Designing a nanobody against a Fructobacillus DUF2969 protein

The target is a DUF2969 domain-containing protein from Fructobacillus, and the sequence used here may be just one domain of it.

Target sequence: MSKKNQSFAVSLKKEGDLVKVFVDEREIGQIEENQGTFAGTLGKQVVIASAQSEDEALQAMLASYNLYY

The binder is a 125-residue nanobody, numbered sequentially along its chain.

Starting design: QVQLVESGGGSVQAGGSLRLSCAASGTTSSIYLVGWFRQAPGKEREGVAALNVDSGILYYADSVKGRFTVSLDNAKNTVYLQMNSLKPEDTALYYCAARVSSNGQSIFGDDYDYWGQGTQVTVSA

Predicted starting complex, target first:
């Protein structure tokens, strides 16, 4: 197995059709599945509208999140 | 093919700790995501923690955040689940699972490609 040098921890809470995303106990955004694709948002900003998996949406959200930290 | 073997389960009092191991063998370079799941008697199986092997991102269910930690020992092809501050509601059969595909899947979905046999964790009050 291969592993990147940096670990980044995310908590996921499913609430109905949404998955709320937390970093350091802070809700940073959410993922919504829409007809087989996944939309990831940070606050009100759509970061990715049509990811092919929840993991892809999360990676896009976290990449954008790390840019502003 | 991939084989997964869990170990480290047991009985512990509330507030205690256990470390579970998931030893992977076979074509382990194909593994994309490793997940830990649990199933208590009379309940549906639920995702607990996961590791994306490529990105290093760690995922946790809200119910275990701050108490459980997943890690990887790449040299041993082994993923660990460190469980601290255990509660009676953590009592369950714990499974390790591996996903080699990234197609249209949620992190804690039930469509992982390979599953271990499970290891029992019992937390008494």
């Amino acid at each position: 197995m291969s592993k990147k040098n940096q670990s980044f921890a995310v908590s996921l809470k499913k609430e109905g059709d949404l998955v709320k995303v937390f970093v350091d106990e802070r809700e940073i955004g959410q993922i919504e599945e829409n007809q087989g694709t996944f939309a990831g948002t940070l606050g009100k900003q759509v970061v990715i509208a049509s990811a092919q998996s929840e993991d892809e949406a999360l990676q896009a959200m976290l990449a954008s999140y790390n840019l502003y930290y | 093919q991939v084989q997964l073997v869990e170990s480290g389960g047991g009985s512990v009092q509330a507030g205690g700790s256990l470390r579970l191991s998931c030893a992977a063998s076979g074509t382990t370079s194909s593994i994309y995501l490793v997940g830990w799941f649990r199933q208590a008697p009379g309940k549906e199986r639920e995702g607990v923690a996961a590791l994306n092997v490529d990105s290093g991102i760690l995922y946790y269910a809200d119910s275990v955040k701050g108490r459980f930690t997943v890690s990887l020992d790449n040299a041993k092809n082994t993923v660990y689940l460190q469980m601290n501050s255990l509660k009676p509601e953590d009592t369950a059969l714990y499974y390790c699972a591996a996903r080699v595909s990234s197609n249209g899947q949620s992190i804690f979905g039930d469509d992982y490609d390979y599953w271990g046999q499970g290891t029992q964790v019992t937390v008494s009050a």

The site centers on a target strand running from F8 to K13 and a helix carrying E54, D55, L58, Q59 and L62. At the start, the nanobody's CDR2 and adjoining framework pair with the strand, backbone to backbone, while all three CDRs touch the helix. Every structure and binding outcome here is a computational prediction, with nothing measured. Each variant is built on the best design so far, the current lead, and compared with it. Swaps always refer to binder residues.

1. The first variant carries L58W in CDR2, and the predicted result is a loss in binding relative to the starting design. The binder's L58 rests against target A9 while its backbone hydrogen-bonds to target F8 and V10. With tryptophan, no reliable bound structure emerges. The large ring may be hard to fit beside the paired strands, and leucine stays.

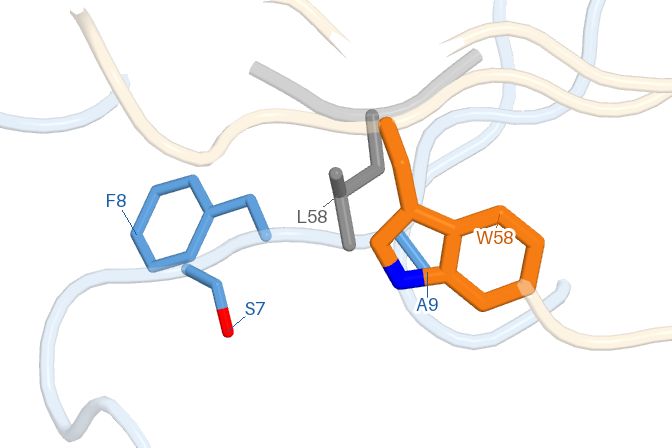
L58W is shown near target S7, F8 and A9, with the old side chain in gray, the new one in orange and target residues in blue. Throughout, dashed lines are the polar contacts of just the one model drawn; some don't hold up in repeat predictions, and the text doesn't count them.

2. Put simply, Y32E in CDR1 together with I107S in CDR3 is predicted to make the binder stick far less tightly. Y32 lies against target D55 and hydrogen-bonds to it, while I107 nestles among target L12, E54, D55 and L58. The variant cannot be placed with confidence. An acid beside D55 and the loss of a hydrophobic side chain are both plausible causes, but their effects cannot be separated here. Both swaps are dropped.

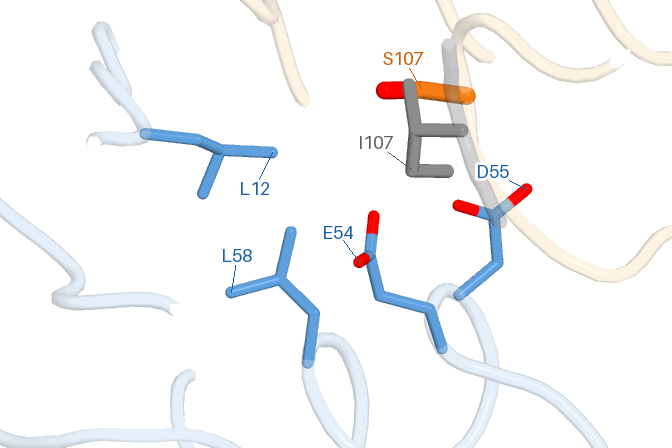
The I107S swap is shown with target L12, E54, D55 and L58.

3. When V34I is introduced into CDR1, predicted binding holds steady. Valine has no consistent contact with the target, and isoleucine only grazes target M1. The extra carbon seems to find little to do, so the lead keeps valine.

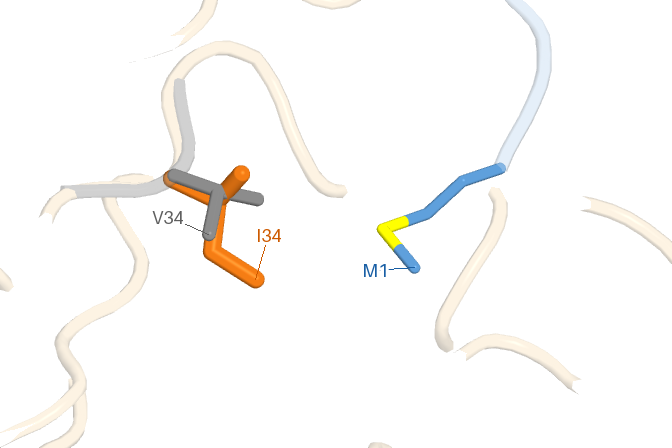
V34I is shown with target M1.

4. For the S102D variant, in CDR3, the prediction is parity with the current lead. Serine and aspartate both just brush target S53, and the new charge finds no partner. Elsewhere, binder Y60 loses its packing against target A9, as does binder I107 against target L58, at no evident net cost. The swap is not kept.

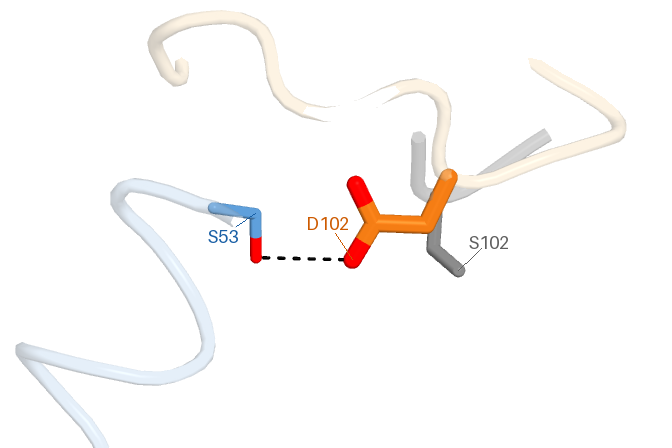
S102D is shown beside target S53.

5. N52F, in CDR2, makes the binder stick far less tightly in the model. The asparagine hydrogen-bonds to target D55, and with phenylalanine there is no dependable bound arrangement. A bulky nonpolar ring cannot donate that bond and may crowd the carboxylate as well. N52 stays.

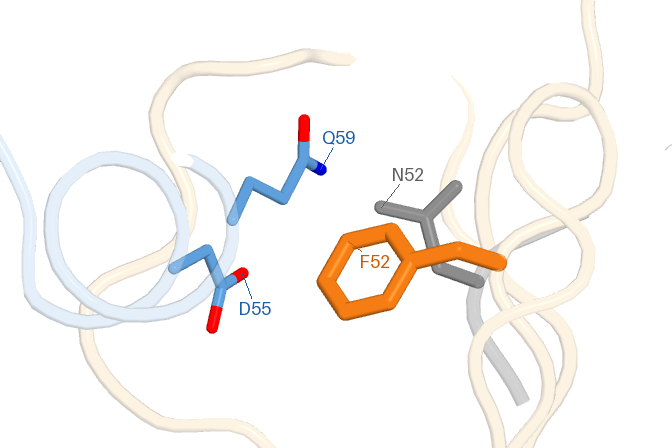
N52F is shown with target D55 and Q59.

6. With S106R in CDR3, computed binding improves. Serine only rests against target E54. Arginine reaches further, packing against target E33, F38 and E54 and forming salt bridges to both glutamates. It also comes near the positive charge of target K14, but the acidic partners appear to outweigh that repulsion. This variant becomes the current lead.

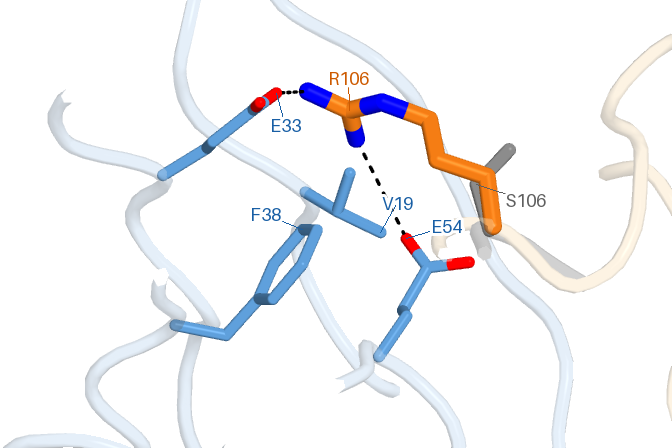
S106R is shown among target V19, E33, F38 and E54.

7. The next variant adds I107R in CDR3, and the predicted result is a large loss. In the lead, I107 packs against target L12 and D55, and its backbone hydrogen-bonds to target E54. Arginine leaves the complex without a trustworthy structure. Despite the nearby acids, this spot probably needs a compact hydrophobic group against L12, and isoleucine is retained.

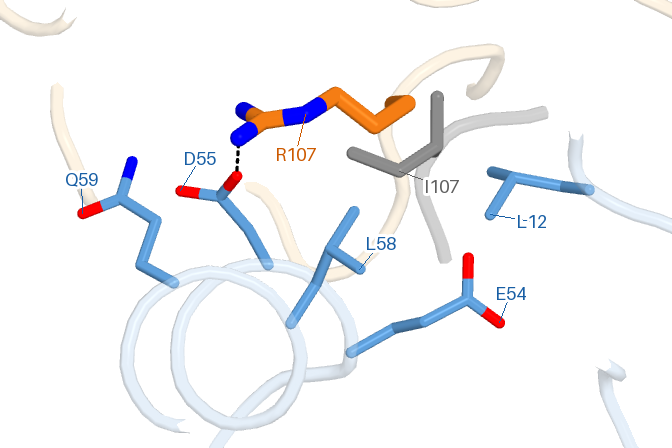
I107R is shown with target L12, E54, D55, L58 and Q59.

8. G56H, in CDR2, is expected to make the binder stick more tightly. Glycine makes only glancing contact with target S7 and F8, whereas histidine forms a backbone-to-backbone hydrogen bond with F8, extending the strand pairing. Since the ring does not make this bond, the benefit may come from replacing a flexible glycine and steadying the loop. H56 joins the lead.

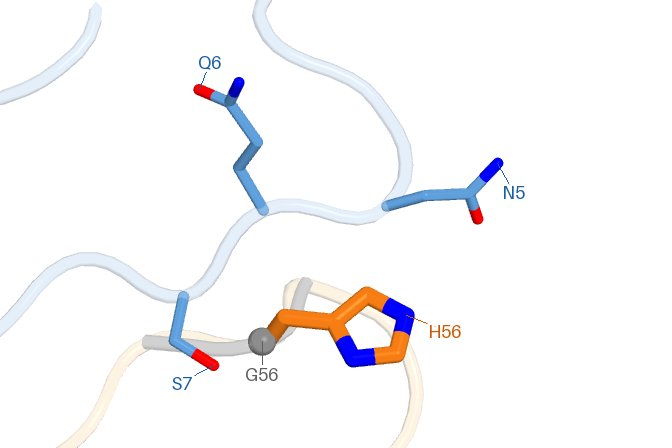
G56H is shown near target N5, Q6 and S7.

9. When R106S is introduced, restoring the original CDR3 serine, predicted binding declines. The salt bridges to target E33 and E54 disappear, along with the packing against E33 and F38, leaving only contact with E54. Binder I107 regains its contact with target L58, but that apparently does not compensate. The arginine still matters alongside H56, and it stays.

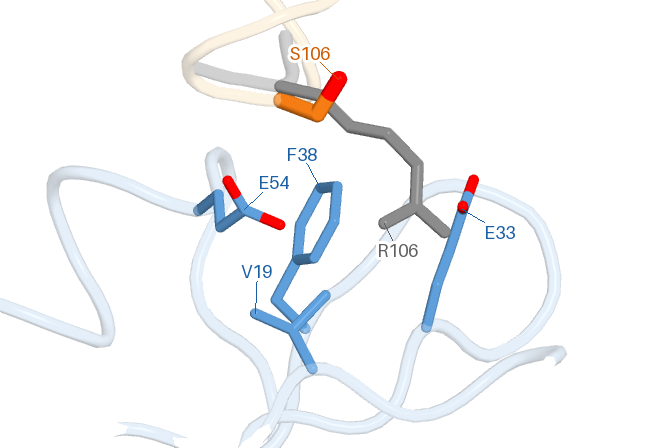
R106S is shown with target V19, E33, F38 and E54.

10. For Y59E in CDR2, the computed result is a large loss relative to the current lead. The tyrosine covers target V10, L12 and L58 and hydrogen-bonds to target D55. No convincing complex is found with glutamate, which would put a negative charge on a hydrophobic patch and next to another acid. That mismatch is the likely cause, and the swap is discarded.

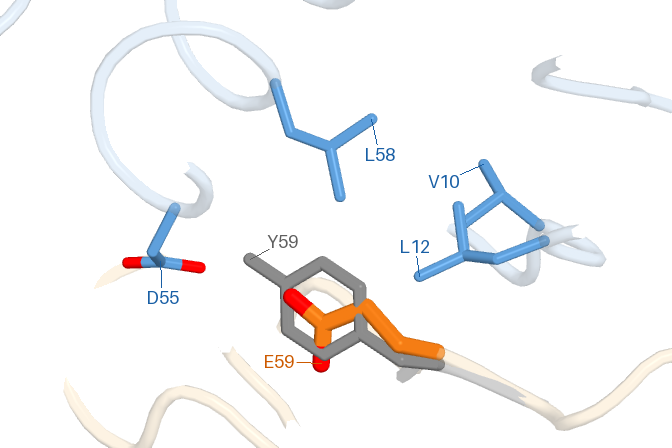
Y59E is shown with target V10, L12, D55 and L58.

11. Put simply, L33F in CDR1 makes the binder stick more tightly in the prediction. Leucine has no lasting contact with the target, while phenylalanine packs against target D55. The longer, flat side chain seems to fill a gap beside the helix. Binder R106 stops packing against target E33, but the variant still becomes the current lead.

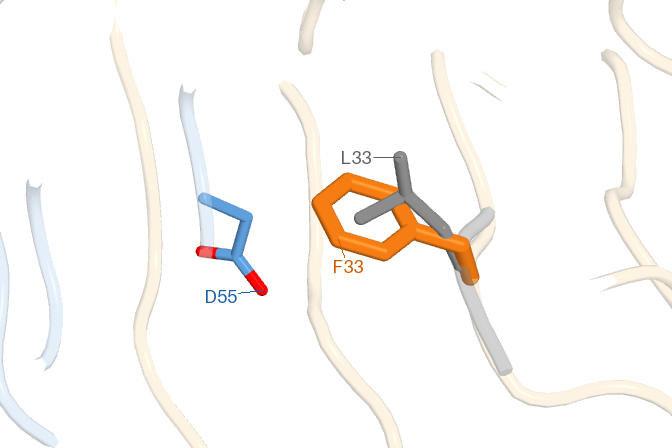
L33F is shown beside target D55.

12. When S55T and Y59M enter CDR2 together, modelled binding improves. The binder's S55 hardly reaches target Q59, but threonine, with its extra methyl group, packs against it. The binder's M59 keeps tyrosine's hydrophobic contacts with target V10, L12 and L58, while giving up the packing and hydrogen bond to target D55. That bond is therefore dispensable in this setting. Either swap or both could supply the gain, and both are carried forward.

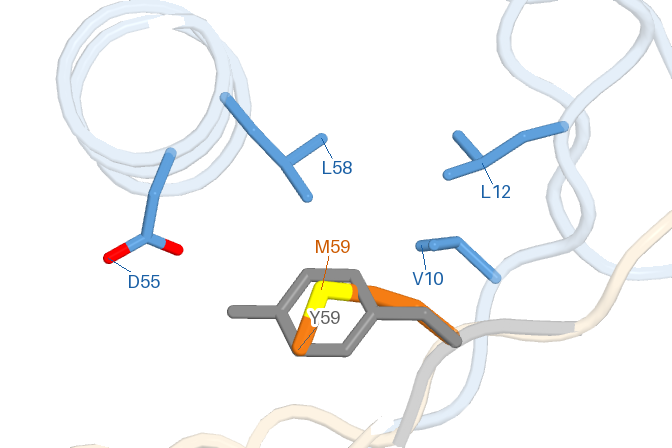
The Y59M swap is shown with target V10, L12, D55 and L58.

13. The R106K variant, in CDR3, is predicted to match the current lead. Like arginine in this lead, lysine forms a salt bridge with target E33 and packs against target F38 and E54, though it also sits near the like charge of target K14. A long, positive side chain seems to be what counts. With no gain on offer, arginine remains.

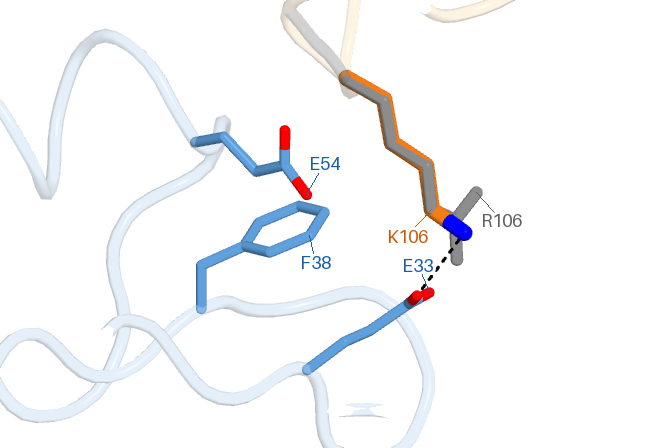
R106K is shown with target E33, F38 and E54.

14. M59H, in CDR2, is expected to make the binder stick far less tightly. Histidine still touches target V10 and L12 but loses target L58. Binder R106 gains packing against target E33 and a salt bridge to E54, and binder F108 gains packing against target L12, yet these do not rescue it. Methionine and tyrosine both span the hydrophobic patch from strand to helix, and histidine is probably too short and polar to do so. M59 stays.

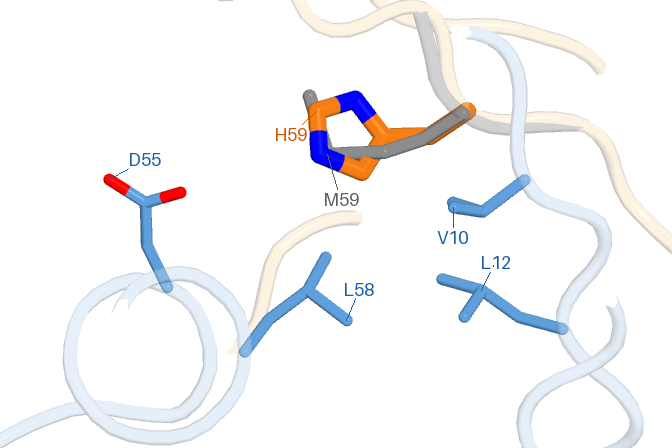
M59H is shown with target V10, L12, D55 and L58.

15. With L58K in CDR2, predicted binding declines. Lysine preserves the backbone bonds to target F8 and V10 and the contact with A9, but loses leucine's packing against target S7. The backbone bond between binder H56 and target F8 also goes. Leucine's branched shape may help hold this end of the strand pairing together, and the lead keeps it.

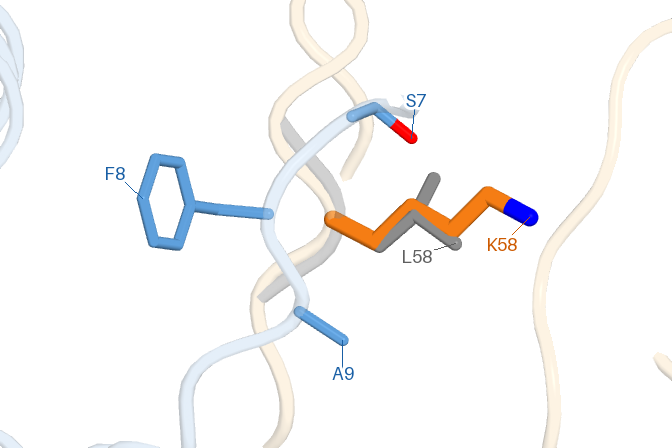
L58K is shown with target S7, F8 and A9.

16. For F33L, a return to the original CDR1 residue, the predicted result is a loss. Phenylalanine sits against target D55, while leucine scarcely touches it. This supports the idea that the ring's reach is useful, even after the changes to CDR2. F33 is retained.

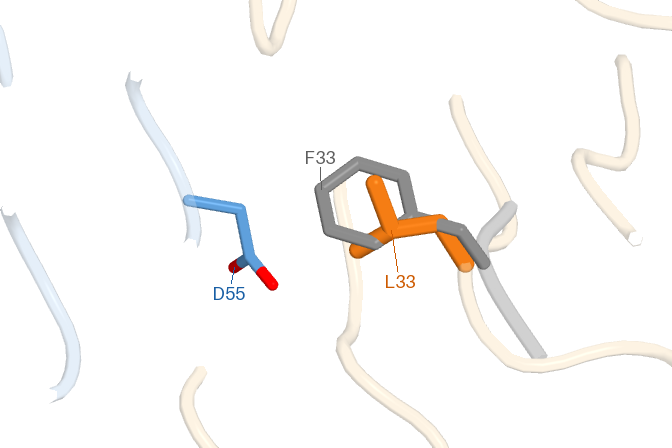
F33L is shown beside target D55.

17. Combining L58F in CDR2 with F108G in CDR3 makes the binder stick far less tightly in the model. In the lead, binder L58 packs against target S7 and A9 and pairs with the backbone of F8 and V10, while F108 only skims target L12. The variant has no well-defined bound position. A ring at 58 may fit poorly, as tryptophan seemed to, or glycine may loosen CDR3, but neither swap is tested alone. Both are dropped.

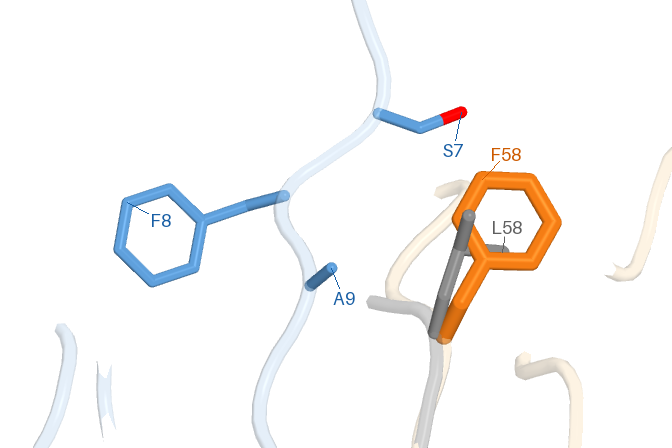
L58F is shown near target S7, F8 and A9, with the variant laid onto the earlier design's pose.

18. When F33Y is introduced into CDR1, computed binding holds steady. Tyrosine keeps the packing against target D55 and adds a hydrogen bond to it, while binder I107 loses its own contact with D55. These changes may offset each other, and the lead keeps phenylalanine.

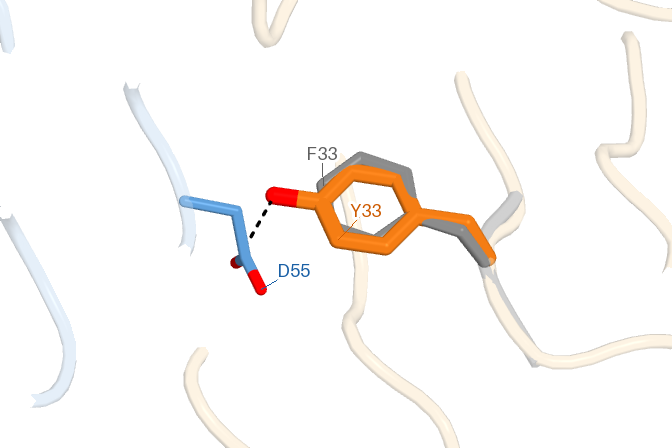
F33Y is shown beside target D55.

The best design overall is variant 12, which differs from the start by L33F, S55T, G56H, Y59M and S106R. It is predicted to bind far better than the starting design, and its interface is modelled with confidence.

Final design: QVQLVESGGGSVQAGGSLRLSCAASGTTSSIYFVGWFRQAPGKEREGVAALNVDTHILMYADSVKGRFTVSLDNAKNTVYLQMNSLKPEDTALYYCAARVSSNGQRIFGDDYDYWGQGTQVTVSA

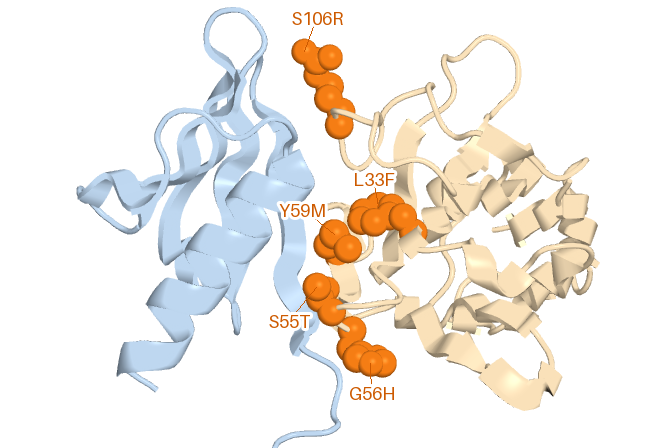
The whole final complex is shown with the target in pale blue, the binder in pale orange and the side chains that differ from the start as orange spheres.

So what does this target want from a binder? The predictions favor backbone pairing along its F8 to L12 strand, supplied by binder H56, L58, Y60 and D62. Histidine does better than glycine at binder position 56, and leucine does better than tryptophan or lysine at 58. The hydrophobic patch of target V10, L12 and L58 favors a long, largely nonpolar side chain at binder position 59, such as methionine or tyrosine, with binder I107 also covering L12.

Along the helix, the predictions favor a hydrogen-bond donor for target D55, provided by binder N52, and an aromatic ring at binder position 33, either phenylalanine or tyrosine. Binder T55 and I57 pack against target Q59, although threonine's own contribution is not isolated. Near target E33, F38 and E54, a long positive side chain is preferred at binder position 106, with arginine and lysine about equal.

The swaps to avoid, on these predictions, are glutamate or histidine at binder position 59, arginine at 107, phenylalanine at 52, and tryptophan or lysine at 58. The modest changes tried at 34 and 102, on the fringe of the interface, make little predicted difference.